Interviewer: The target is an anti-anti-sigma regulatory factor from Magnetococcaceae: MTFSDSGEIVVTQNDSETVIRVRGRFNVQQLFEVNNIRPSDQPNHSYIIDLTETEFLDSSGMGIILRLREQVSGTKENMVIRNARPGIRRLLETVQFDKLFTVL

The starting binder is an antibody Fv: VH: QVQLQQSGAELVRPGTSVKISCKASGYSISDHKMGWVKQRPGHGLEWIGDIVAGIDSINYNEKFKGKATLTADTSSSTAYMQLSSLTSEDSAVYFCATVHKKRLYWGQGTTLTVSS VL: DIQMTQSSSSFSVSLGDRTTITCKASEDISKYVAWFQQKPGNAPRLLISGASTLQTGVPSRFSGSGSGKDYTLSITSLQTEDVATYYCQQDYTESWTFGGGTKLEIK

A model of the two together, with the target as the first chain:
């Protein structure tokens, strides 16, 4: 069980984009808040997963990112993962997230 | 309020299988991890594995691969653990547990007795 | 797997005394440690998370500390209701491990 508080999530949404920022550890603790993200009804809406302050990403965190893509009916073009540190970026590429998301 | 209700005690013969249920109420099992823990008399706590139904994620302790199978039914809010090829070493109390809003909740435990 | 070792399996302590239970991880777990209390016939109760964060409803006589590989649960002014077995657990990795437990008895 993951009991230790190790991460923080901030979601901001406007007409053109939803930005999900995770600070610290991206793990199962973020699942509840991600599941409550409302899909936008705006055309050309982008979903941006900002990993600038993400220090750790585990299998649950990757599963949450995949769940978000399904939840919002995302495409590679409107689902962006950005600013991953080199170790996290290598992990994302190893599991082929660069085929499902625009990784910047 | 969050509650986890486990199925009742089981008395079974070696070589059979058993399926223990954990019914959750007060929250969505799709949003949270459900863990399973074994406790034998005089032997502390052992993590068996966990399931996150909302992302189809299952993790097993290597010791329990092939022994335990974790599933969940989100429509009935119930998690399951099946134990196969039972031996006397499987006689224990089994707990399900989850974390909701940074609080830990446990099922009441299910006692399994494997007896010839 | 990260091993969690509680070197004492049991010990006896007088009422009102301070007691300390230790737990050693096989590798640095960066304070990702939880402490549990378990009484016979009950599920474990979470006391401390993150090495030092006291859970709601847990008496303030309980505290946790430590870093790296070495972690400690302290109970000040021991009470009769504190008779239990105490477990540490690492939640640093997805493959959790528990210590073997330390049973606390009253002299």
């Amino acid at each position: 069980m993951t009991f230790s508080d190790s991460g923080e999530i901030v979601v901001t949404q406007n007409d053109s984009e939803t930005v999900i920022r995770v600070r610290g550890r991206f793990n199962v603790q973020q699942l509840f808040e991600v599941n409550n993200i409302r899909p936008s009804d705006q055309p050309n809406h982008s979903y941006i997963i900002d990993l600038t302050e993400t220090e750790f990403l585990d299998s649950s965190g990757m599963g949450i990112i995949l769940r978000l893509r399904e939840q919002v009916s995302g495409t590679k073009e409107n689902m962006v993962i950005r600013n991953a540190r080199p170790g996290i970026r290598r992990l994302l590429e190893t599991v082929q997230f660069d085929k499902l998301f625009t990784v910047l | 309020q969050v509650q986890l209700q486990q199925s009742g005690a089981e008395l079974v013969r070696p070589g059979t299988s058993v399926k223990i249920s954990c019914k959750a109420s007060g929250y969505s099992i799709s949003d949270h991890k459900m863990g399973w823990v074994k406790q034998r008399p005089g032997h502390g706590l052992e993590w068996i594995g966990d399931i996150v139904a909302g992302i189809d994620s299952i993790n097993y302790n290597e010791k329990f691969k092939g022994k335990a199978t974790l599933t969940a039914d989100t429509s009935s809010s119930t998690a399951y653990m099946q134990l196969s090829s039972l031996t006397s070493e499987d006689s224990a109390v089994y707990f399900c547990a989850t974390v909701h809003k940074k609080r830990l909740y446990w099922g009441q435990g299910t006692t399994l007795t494997v007896s010839s | 797997d990260i091993q969690m070792t509680q070197s004492s399996s049991s010990f006896s302590v007088s009422l009102g005394d301070r007691t300390t239970i230790t737990c050693k991880a096989s590798e640095d777990i960066s304070k990702y440690v939880a402490w549990f209390q378990q009484k016979p016939g009950n599920a474990p109760r979470l006391l401390i998370s993150g090495a030092s964060t006291l859970q709601t409803g847990v008496p303030s006589r309980f505290s946790g500390s430590g870093s790296g590989k070495d972690y400690t649960l302290s109970i000040t002014s021991l009470q009769t209701e504190d008779v239990a077995t105490y477990y540490c657990q690492q939640d640093y990795t997805e493959s959790w491990t528990f210590g073997g437990g330390t049973k606390l008895e009253i002299k």

Where do they meet?

Designer: The site spans the target's N-terminal stretch from Met1, Arg25, and helical surfaces around Val28 to Asn35 and Ser59 to Arg67. All structures and binding effects here are computed, not measured. H: and L: mark the antibody's heavy and light chains, each numbered sequentially; target residues have no prefix.

Interviewer: What happens with L:tryptophan 96 to threonine, in CDR-L3?

Designer: The modelled interface deteriorates sharply. The tryptophan rests against Met1, and with threonine the complex has no reliable placement. A small polar side chain probably cannot replace the broad ring as a support for methionine.

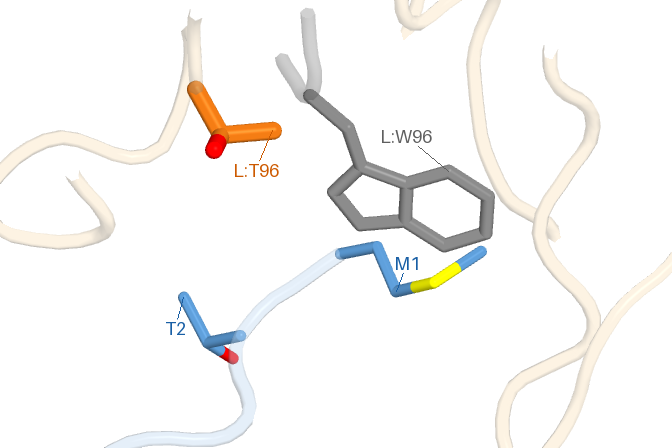
L:tryptophan 96 to threonine is shown near Met1 and Thr2, with the old side chain gray, the new one orange and the target's residues blue. In every panel, a dashed line is a polar contact in that particular model; only those that persist from model to model count as bonds in the text.

Interviewer: And H:histidine 100 to aspartate, in CDR-H3?

Designer: The modelled interface improves, making this the best design so far. Neither residue keeps a steady hold on the target, so contacts do not explain the gain. The acid might influence the loop's shape beside H:Lys101 and H:Lys102, but that is conjecture.

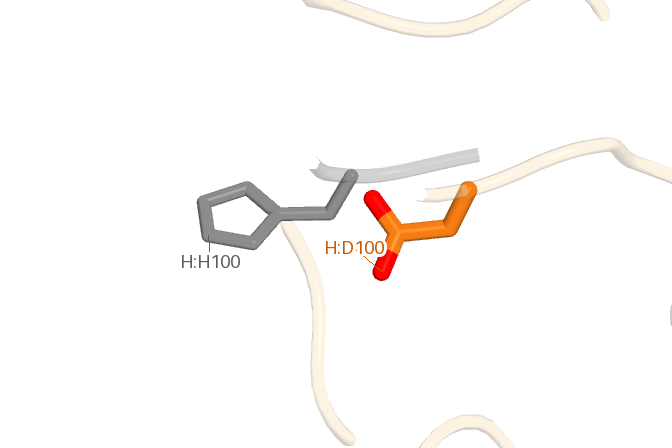
H:histidine 100 to aspartate is shown with no target residue near enough to draw.

Interviewer: What about H:isoleucine 55 to leucine, in CDR-H2?

Designer: The modelled interface is essentially unchanged, so isoleucine stays. Both side chains nestle against Leu31, Ser60, Gly63, Ile64 and Arg67. This patch between helices seems to accept either branching pattern in a hydrophobic residue of that size.

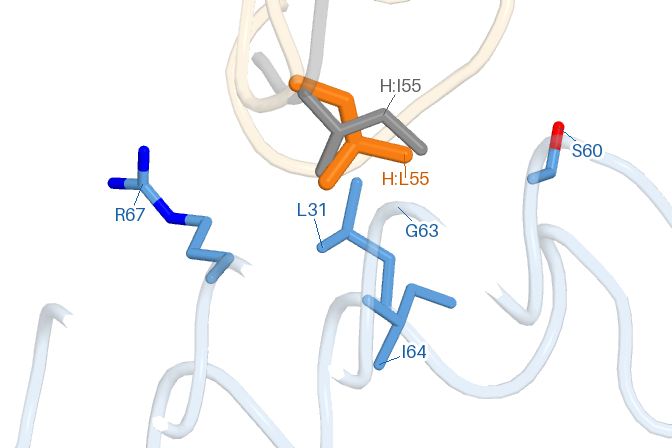
H:isoleucine 55 to leucine is shown among Leu31, Ser60, Gly63, Ile64 and Arg67.

Interviewer: How does L:tyrosine 32 to phenylalanine fare, in CDR-L1?

Designer: It leaves the modelled interface about level and is not kept. Tyrosine lies against Ser4 and Arg25; phenylalanine does too, and also reaches Ser6. The hydroxyl appears dispensable.

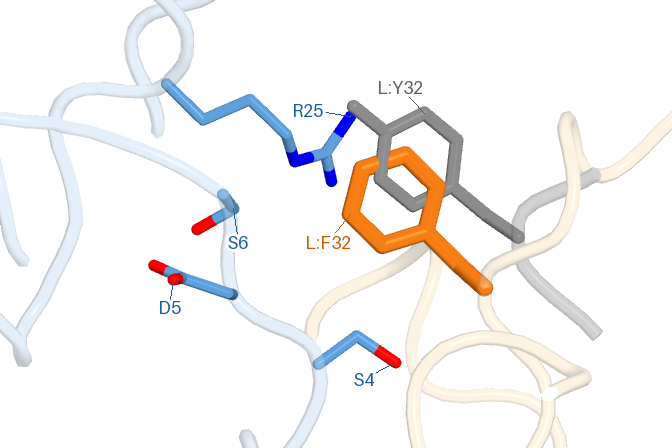
L:tyrosine 32 to phenylalanine is shown beside Ser4, Asp5, Ser6 and Arg25.

Interviewer: Suppose we combine H:aspartate 31 to lysine, L:tyrosine 32 to asparagine and L:aspartate 91 to proline?

Designer: The modelled interface deteriorates severely, with no dependable pose. Beforehand, H:Asp31 in CDR-H1 touches Phe32 and hydrogen-bonds to Asn35, while L:Asp91 in CDR-L3 bonds to Ser4 and the backbone of Phe3 and Ser4. Proline's side chain cannot make such bonds, lysine reverses a charge, and asparagine removes the ring against Arg25. Any of these could contribute.

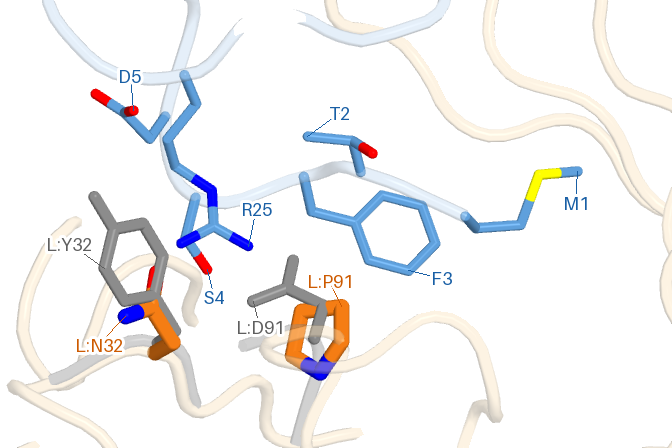
L:aspartate 91 to proline and L:tyrosine 32 to asparagine are laid onto the earlier design's pose, near Met1 through Asp5 and Arg25.

Interviewer: What does H:lysine 33 to alanine do, in CDR-H1?

Designer: It improves the modelled interface and joins H:Asp100 in the best design so far. Lysine leans on Val28, whereas alanine touches Met1. The gain comes even though H:Ile55 lets go of Leu31 and L:Glu94 stops packing against Ser59. Plausibly, a long charged side chain is costly to bury beside these nonpolar residues.

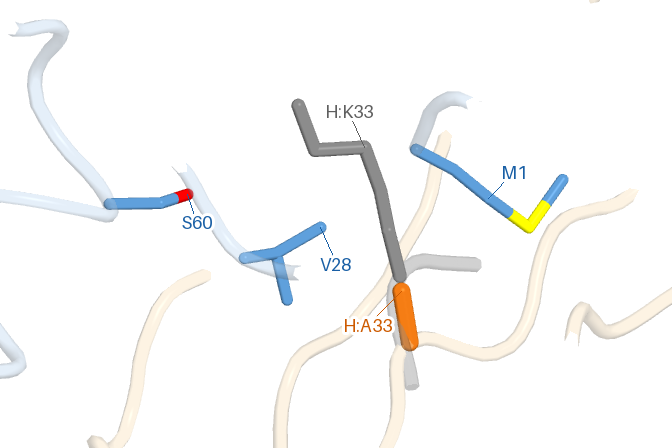
H:lysine 33 to alanine is shown with Met1, Val28 and Ser60.

Interviewer: How about H:glycine 54 to arginine, L:serine 49 to glycine and L:threonine 93 to isoleucine together?

Designer: The modelled interface deteriorates markedly. In CDR-H2, the glycine's backbone hydrogen-bonds to Arg67. Arginine instead lies against Leu31, Asn35 and Arg67, bringing positive charges together, and H:Asp31 loses its bond to Asn35. Framework residue L:Ser49 packs against Phe3, but its replacement only grazes Ser4. In CDR-L3, L:Thr93 brushes Thr2 and Arg25, while isoleucine finds no lasting partner. Repulsion is a reasonable suspect, though no mutation is isolated.

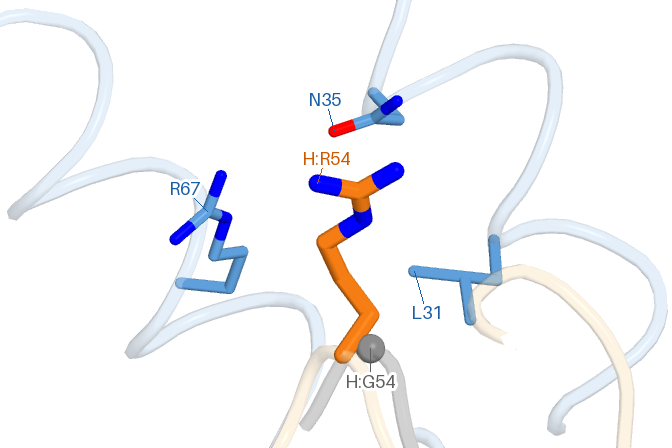
H:glycine 54 to arginine is shown near Leu31, Asn35 and Arg67.

Interviewer: And L:tyrosine 92 to glutamate, in CDR-L3?

Designer: The modelled interface holds steady, and tyrosine remains. Either residue bonds to Arg25 through its own backbone, which may explain why the side chain matters little. Glutamate forms no salt bridge there, and a new backbone bond between L:Glu94 and Met1 brings no clear benefit.

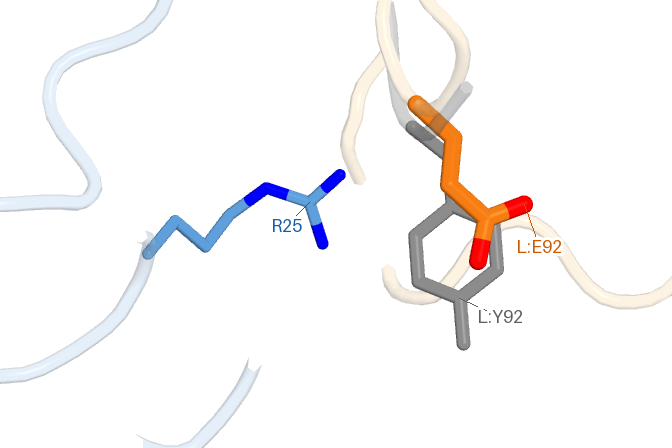
L:tyrosine 92 to glutamate is shown beside Arg25.

Interviewer: What comes of L:tyrosine 32 to tryptophan?

Designer: There is no real change in the modelled interface, so it is not adopted. The larger ring covers the same Ser4 and Arg25, while H:Asp50 picks up contact with Met1. Extra aromatic surface seems to fit without adding much.

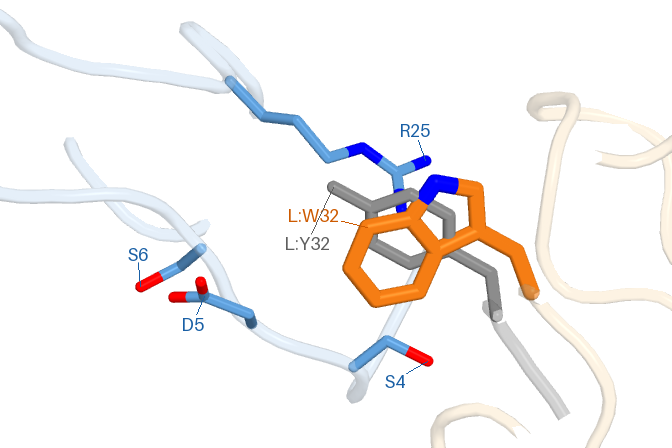
L:tyrosine 32 to tryptophan is shown with Ser4, Asp5, Ser6 and Arg25.

Interviewer: Take H:glycine 54 to alanine, L:tyrosine 32 to phenylalanine and L:glutamate 94 to aspartate. What follows?

Designer: The modelled interface deteriorates. Alanine keeps the backbone bond to Arg67 and adds contact with Leu31, and phenylalanine preserves the ring's contacts. In CDR-L3, glutamate lies against Asp58 and hydrogen-bonds to Ser59 and its backbone. The shorter aspartate loses those interactions yet stays near Asp58's negative charge. That looks like a poor exchange, but the alanine may share responsibility.

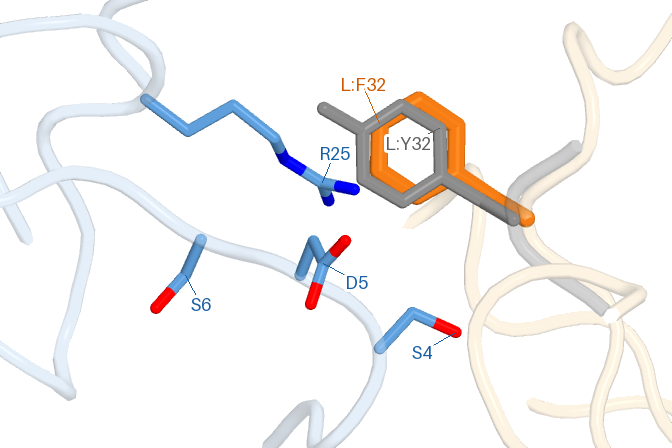
L:tyrosine 32 to phenylalanine is shown near Ser4, Asp5, Ser6 and Arg25.

Interviewer: What about H:valine 52 to phenylalanine, in CDR-H2?

Designer: Here the modelled interface deteriorates drastically. Valine sits against Val28, and phenylalanine leaves no trustworthy pose. Both are hydrophobic, so the likely problem is a ring too large for the space.

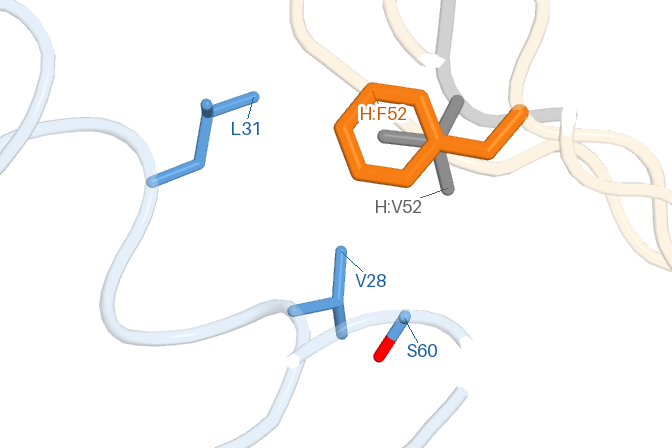
H:valine 52 to phenylalanine is shown with Val28, Leu31 and Ser60.

Interviewer: And H:aspartate 50 to asparagine, H:lysine 102 to leucine and L:glycine 50 to tyrosine?

Designer: The modelled interface comes out much the same, and none is retained. In CDR-H2, the aspartate's bond to the Met1 backbone fades to a faint touch. In CDR-H3, lysine's salt bridge with Asp5 gives way to leucine packing against Phe3 and Asp5, while H:Leu104 loses Phe3. The new CDR-L2 tyrosine rests on Ser4, which glycine hardly reaches, and L:Tyr92 gains packing against Arg25. Added packing may offset the lost polar interactions.

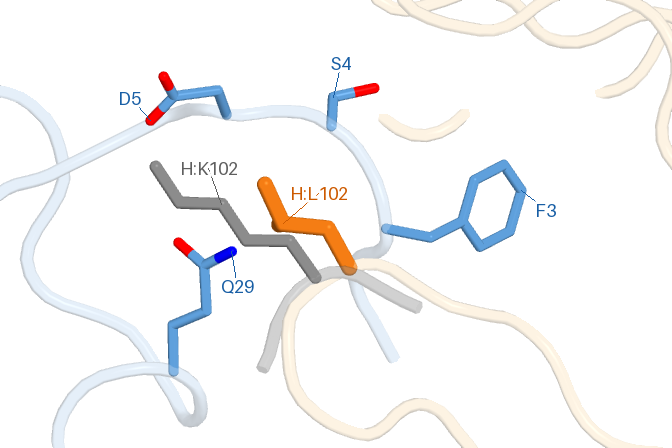
H:lysine 102 to leucine is shown near Phe3, Ser4, Asp5 and Gln29.

Interviewer: What does H:glycine 54 to isoleucine do alone?

Designer: The modelled interface deteriorates, so glycine stays. Isoleucine contacts Leu31 and Arg67, but the backbone bond to Arg67 disappears. H:Asp31 also shifts to Leu31, giving up Phe32 and Asn35, and a new bond from H:Asn59 to Ser59 does not make up the difference. A side chain here may disturb how the neighbouring loops sit.

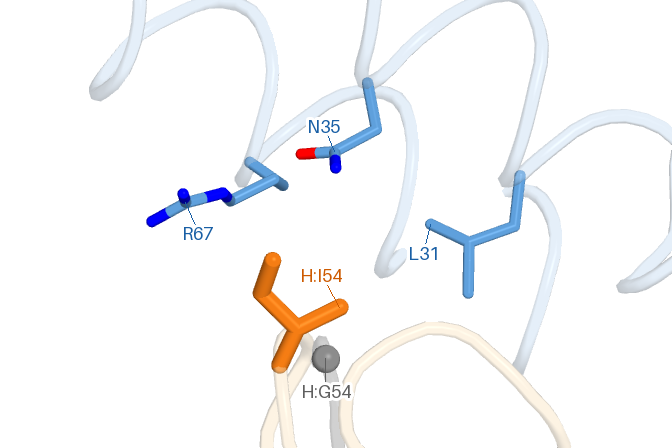
H:glycine 54 to isoleucine is shown beside Leu31, Asn35 and Arg67.

Interviewer: How does it go with H:glycine 54 to phenylalanine, L:aspartate 91 to tyrosine and L:glutamate 94 to leucine?

Designer: The modelled interface deteriorates steeply, and no convincing pose emerges. The original residues hydrogen-bond to Arg67, to Phe3, Ser4 and Arg25, and to Ser59, respectively. Bulky, largely nonpolar replacements probably suit these polar partners poorly, though their separate effects are unknown.

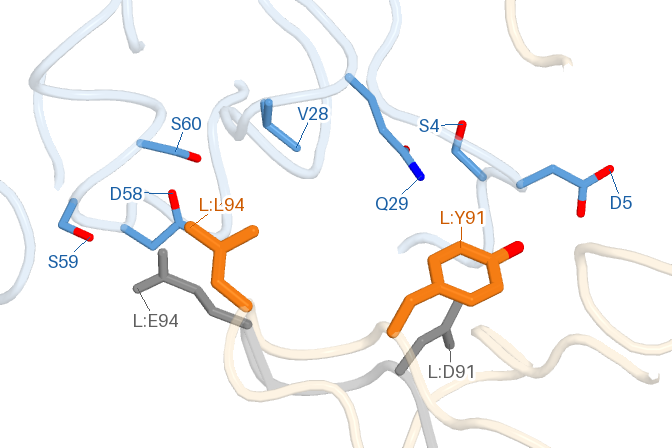
L:aspartate 91 to tyrosine and L:glutamate 94 to leucine are shown with Ser4, Asp5, Val28, Gln29, Asp58, Ser59 and Ser60.

Interviewer: What about L:tyrosine 32 to phenylalanine alone, now that H:Ala33 is present?

Designer: Again the modelled interface scarcely moves, and tyrosine stays. The ring still meets Ser4 and Arg25, while L:Glu94 trades its bond to the Ser59 backbone for a backbone bond with Met1.

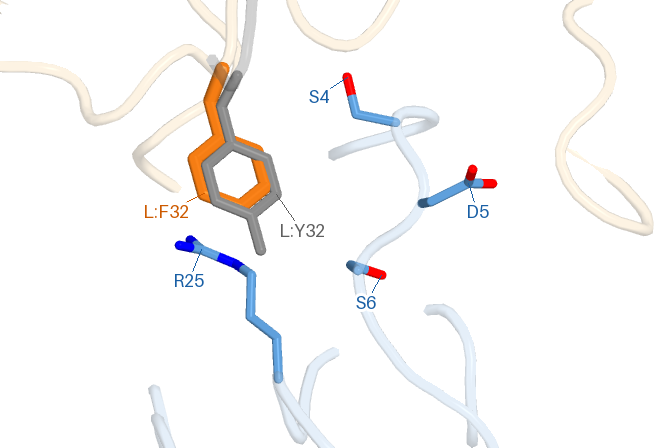
L:tyrosine 32 to phenylalanine is shown alongside Ser4, Asp5, Ser6 and Arg25.

Interviewer: And H:valine 99 to asparagine, L:tyrosine 32 to phenylalanine and L:aspartate 91 to glutamate?

Designer: With these the modelled interface improves, and all are carried forward. In CDR-H3, valine touches Met1 and Phe3; asparagine keeps Phe3 and hydrogen-bonds to Gln29. Glutamate retains aspartate's bonds to Ser4 and Arg25 and packs against Ser4, but gives up Thr2 and the Phe3 backbone. Phenylalanine holds only Arg25.

Nearby, H:Lys101 now lies against Gln29 and bonds to Gln30, and H:His32 meets Phe32. Meanwhile H:Ala33 and L:Ala34 lose contact with Met1 and Phe3, respectively, and L:Trp96 loses a bond to the Met1 backbone. Engaging the glutamines may be the benefit. Phenylalanine alone is neutral, which points toward the other mutations without crediting either individually.

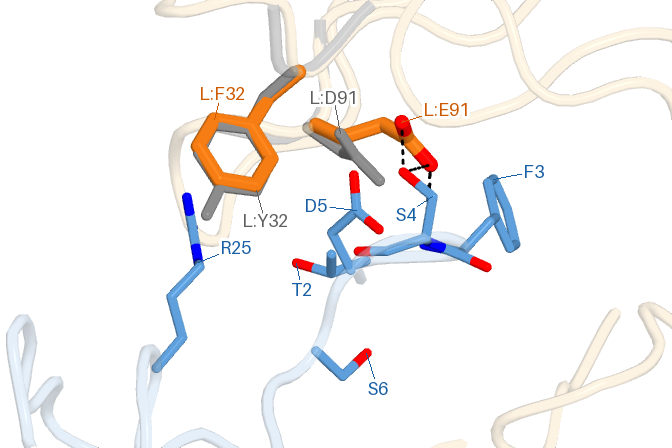
L:aspartate 91 to glutamate and L:tyrosine 32 to phenylalanine are shown near Thr2 through Ser6 and Arg25.

Interviewer: Which design is best overall?

Designer: The one carrying H:Ala33, H:Asn99, H:Asp100, L:Phe32 and L:Glu91. Its modelled interface improves greatly on the start, and its pose is predicted with confidence: VH: QVQLQQSGAELVRPGTSVKISCKASGYSISDHAMGWVKQRPGHGLEWIGDIVAGIDSINYNEKFKGKATLTADTSSSTAYMQLSSLTSEDSAVYFCATNDKKRLYWGQGTTLTVSS VL: DIQMTQSSSSFSVSLGDRTTITCKASEDISKFVAWFQQKPGNAPRLLISGASTLQTGVPSRFSGSGSGKDYTLSITSLQTEDVATYYCQQEYTESWTFGGGTKLEIK

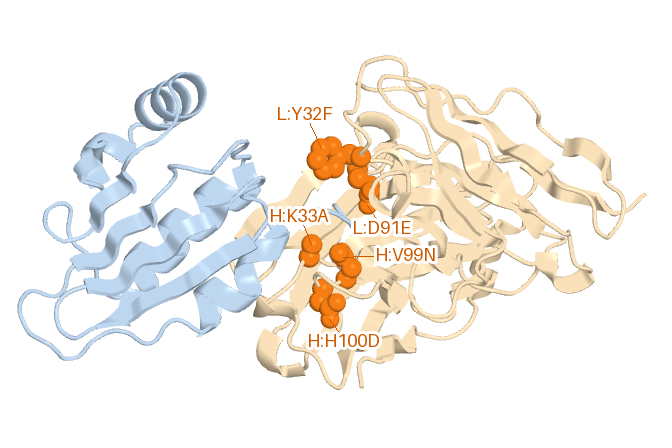
The whole final complex is shown with the target pale blue, the binder pale orange and the side chains that differ from the start as orange spheres.

Interviewer: So what does this target want from a binder?

Designer: The predictions favor nonpolar cover for Met1 and Phe3, supplied by L:Trp96 and H:Leu104, and compact residues against Val28, namely H:Ala33 and H:Val52. They accept isoleucine or leucine at H:55 between the helices, and any of the tested aromatic rings at L:32 against Arg25.

Around that packing they favor hydrogen-bonding partners: H:Asp31 for Asn35, an acid at L:91 for Ser4, L:Glu94 for Ser59 and Ser60, and H:Asn99 and H:Lys101 for Gln29 and Gln30. They also prefer aspartate to histidine at H:100, for reasons the contacts leave open.

They argue against shrinking L:Trp96 to threonine, crowding Val28 with a ring at H:52, or burying lysine at H:33. Every design replacing H:Gly54 is predicted to fare worse, although only isoleucine is tested alone. Shortening L:Glu94 or removing the acids at L:91 and L:94 also looks risky, with that evidence coming only from combined mutations.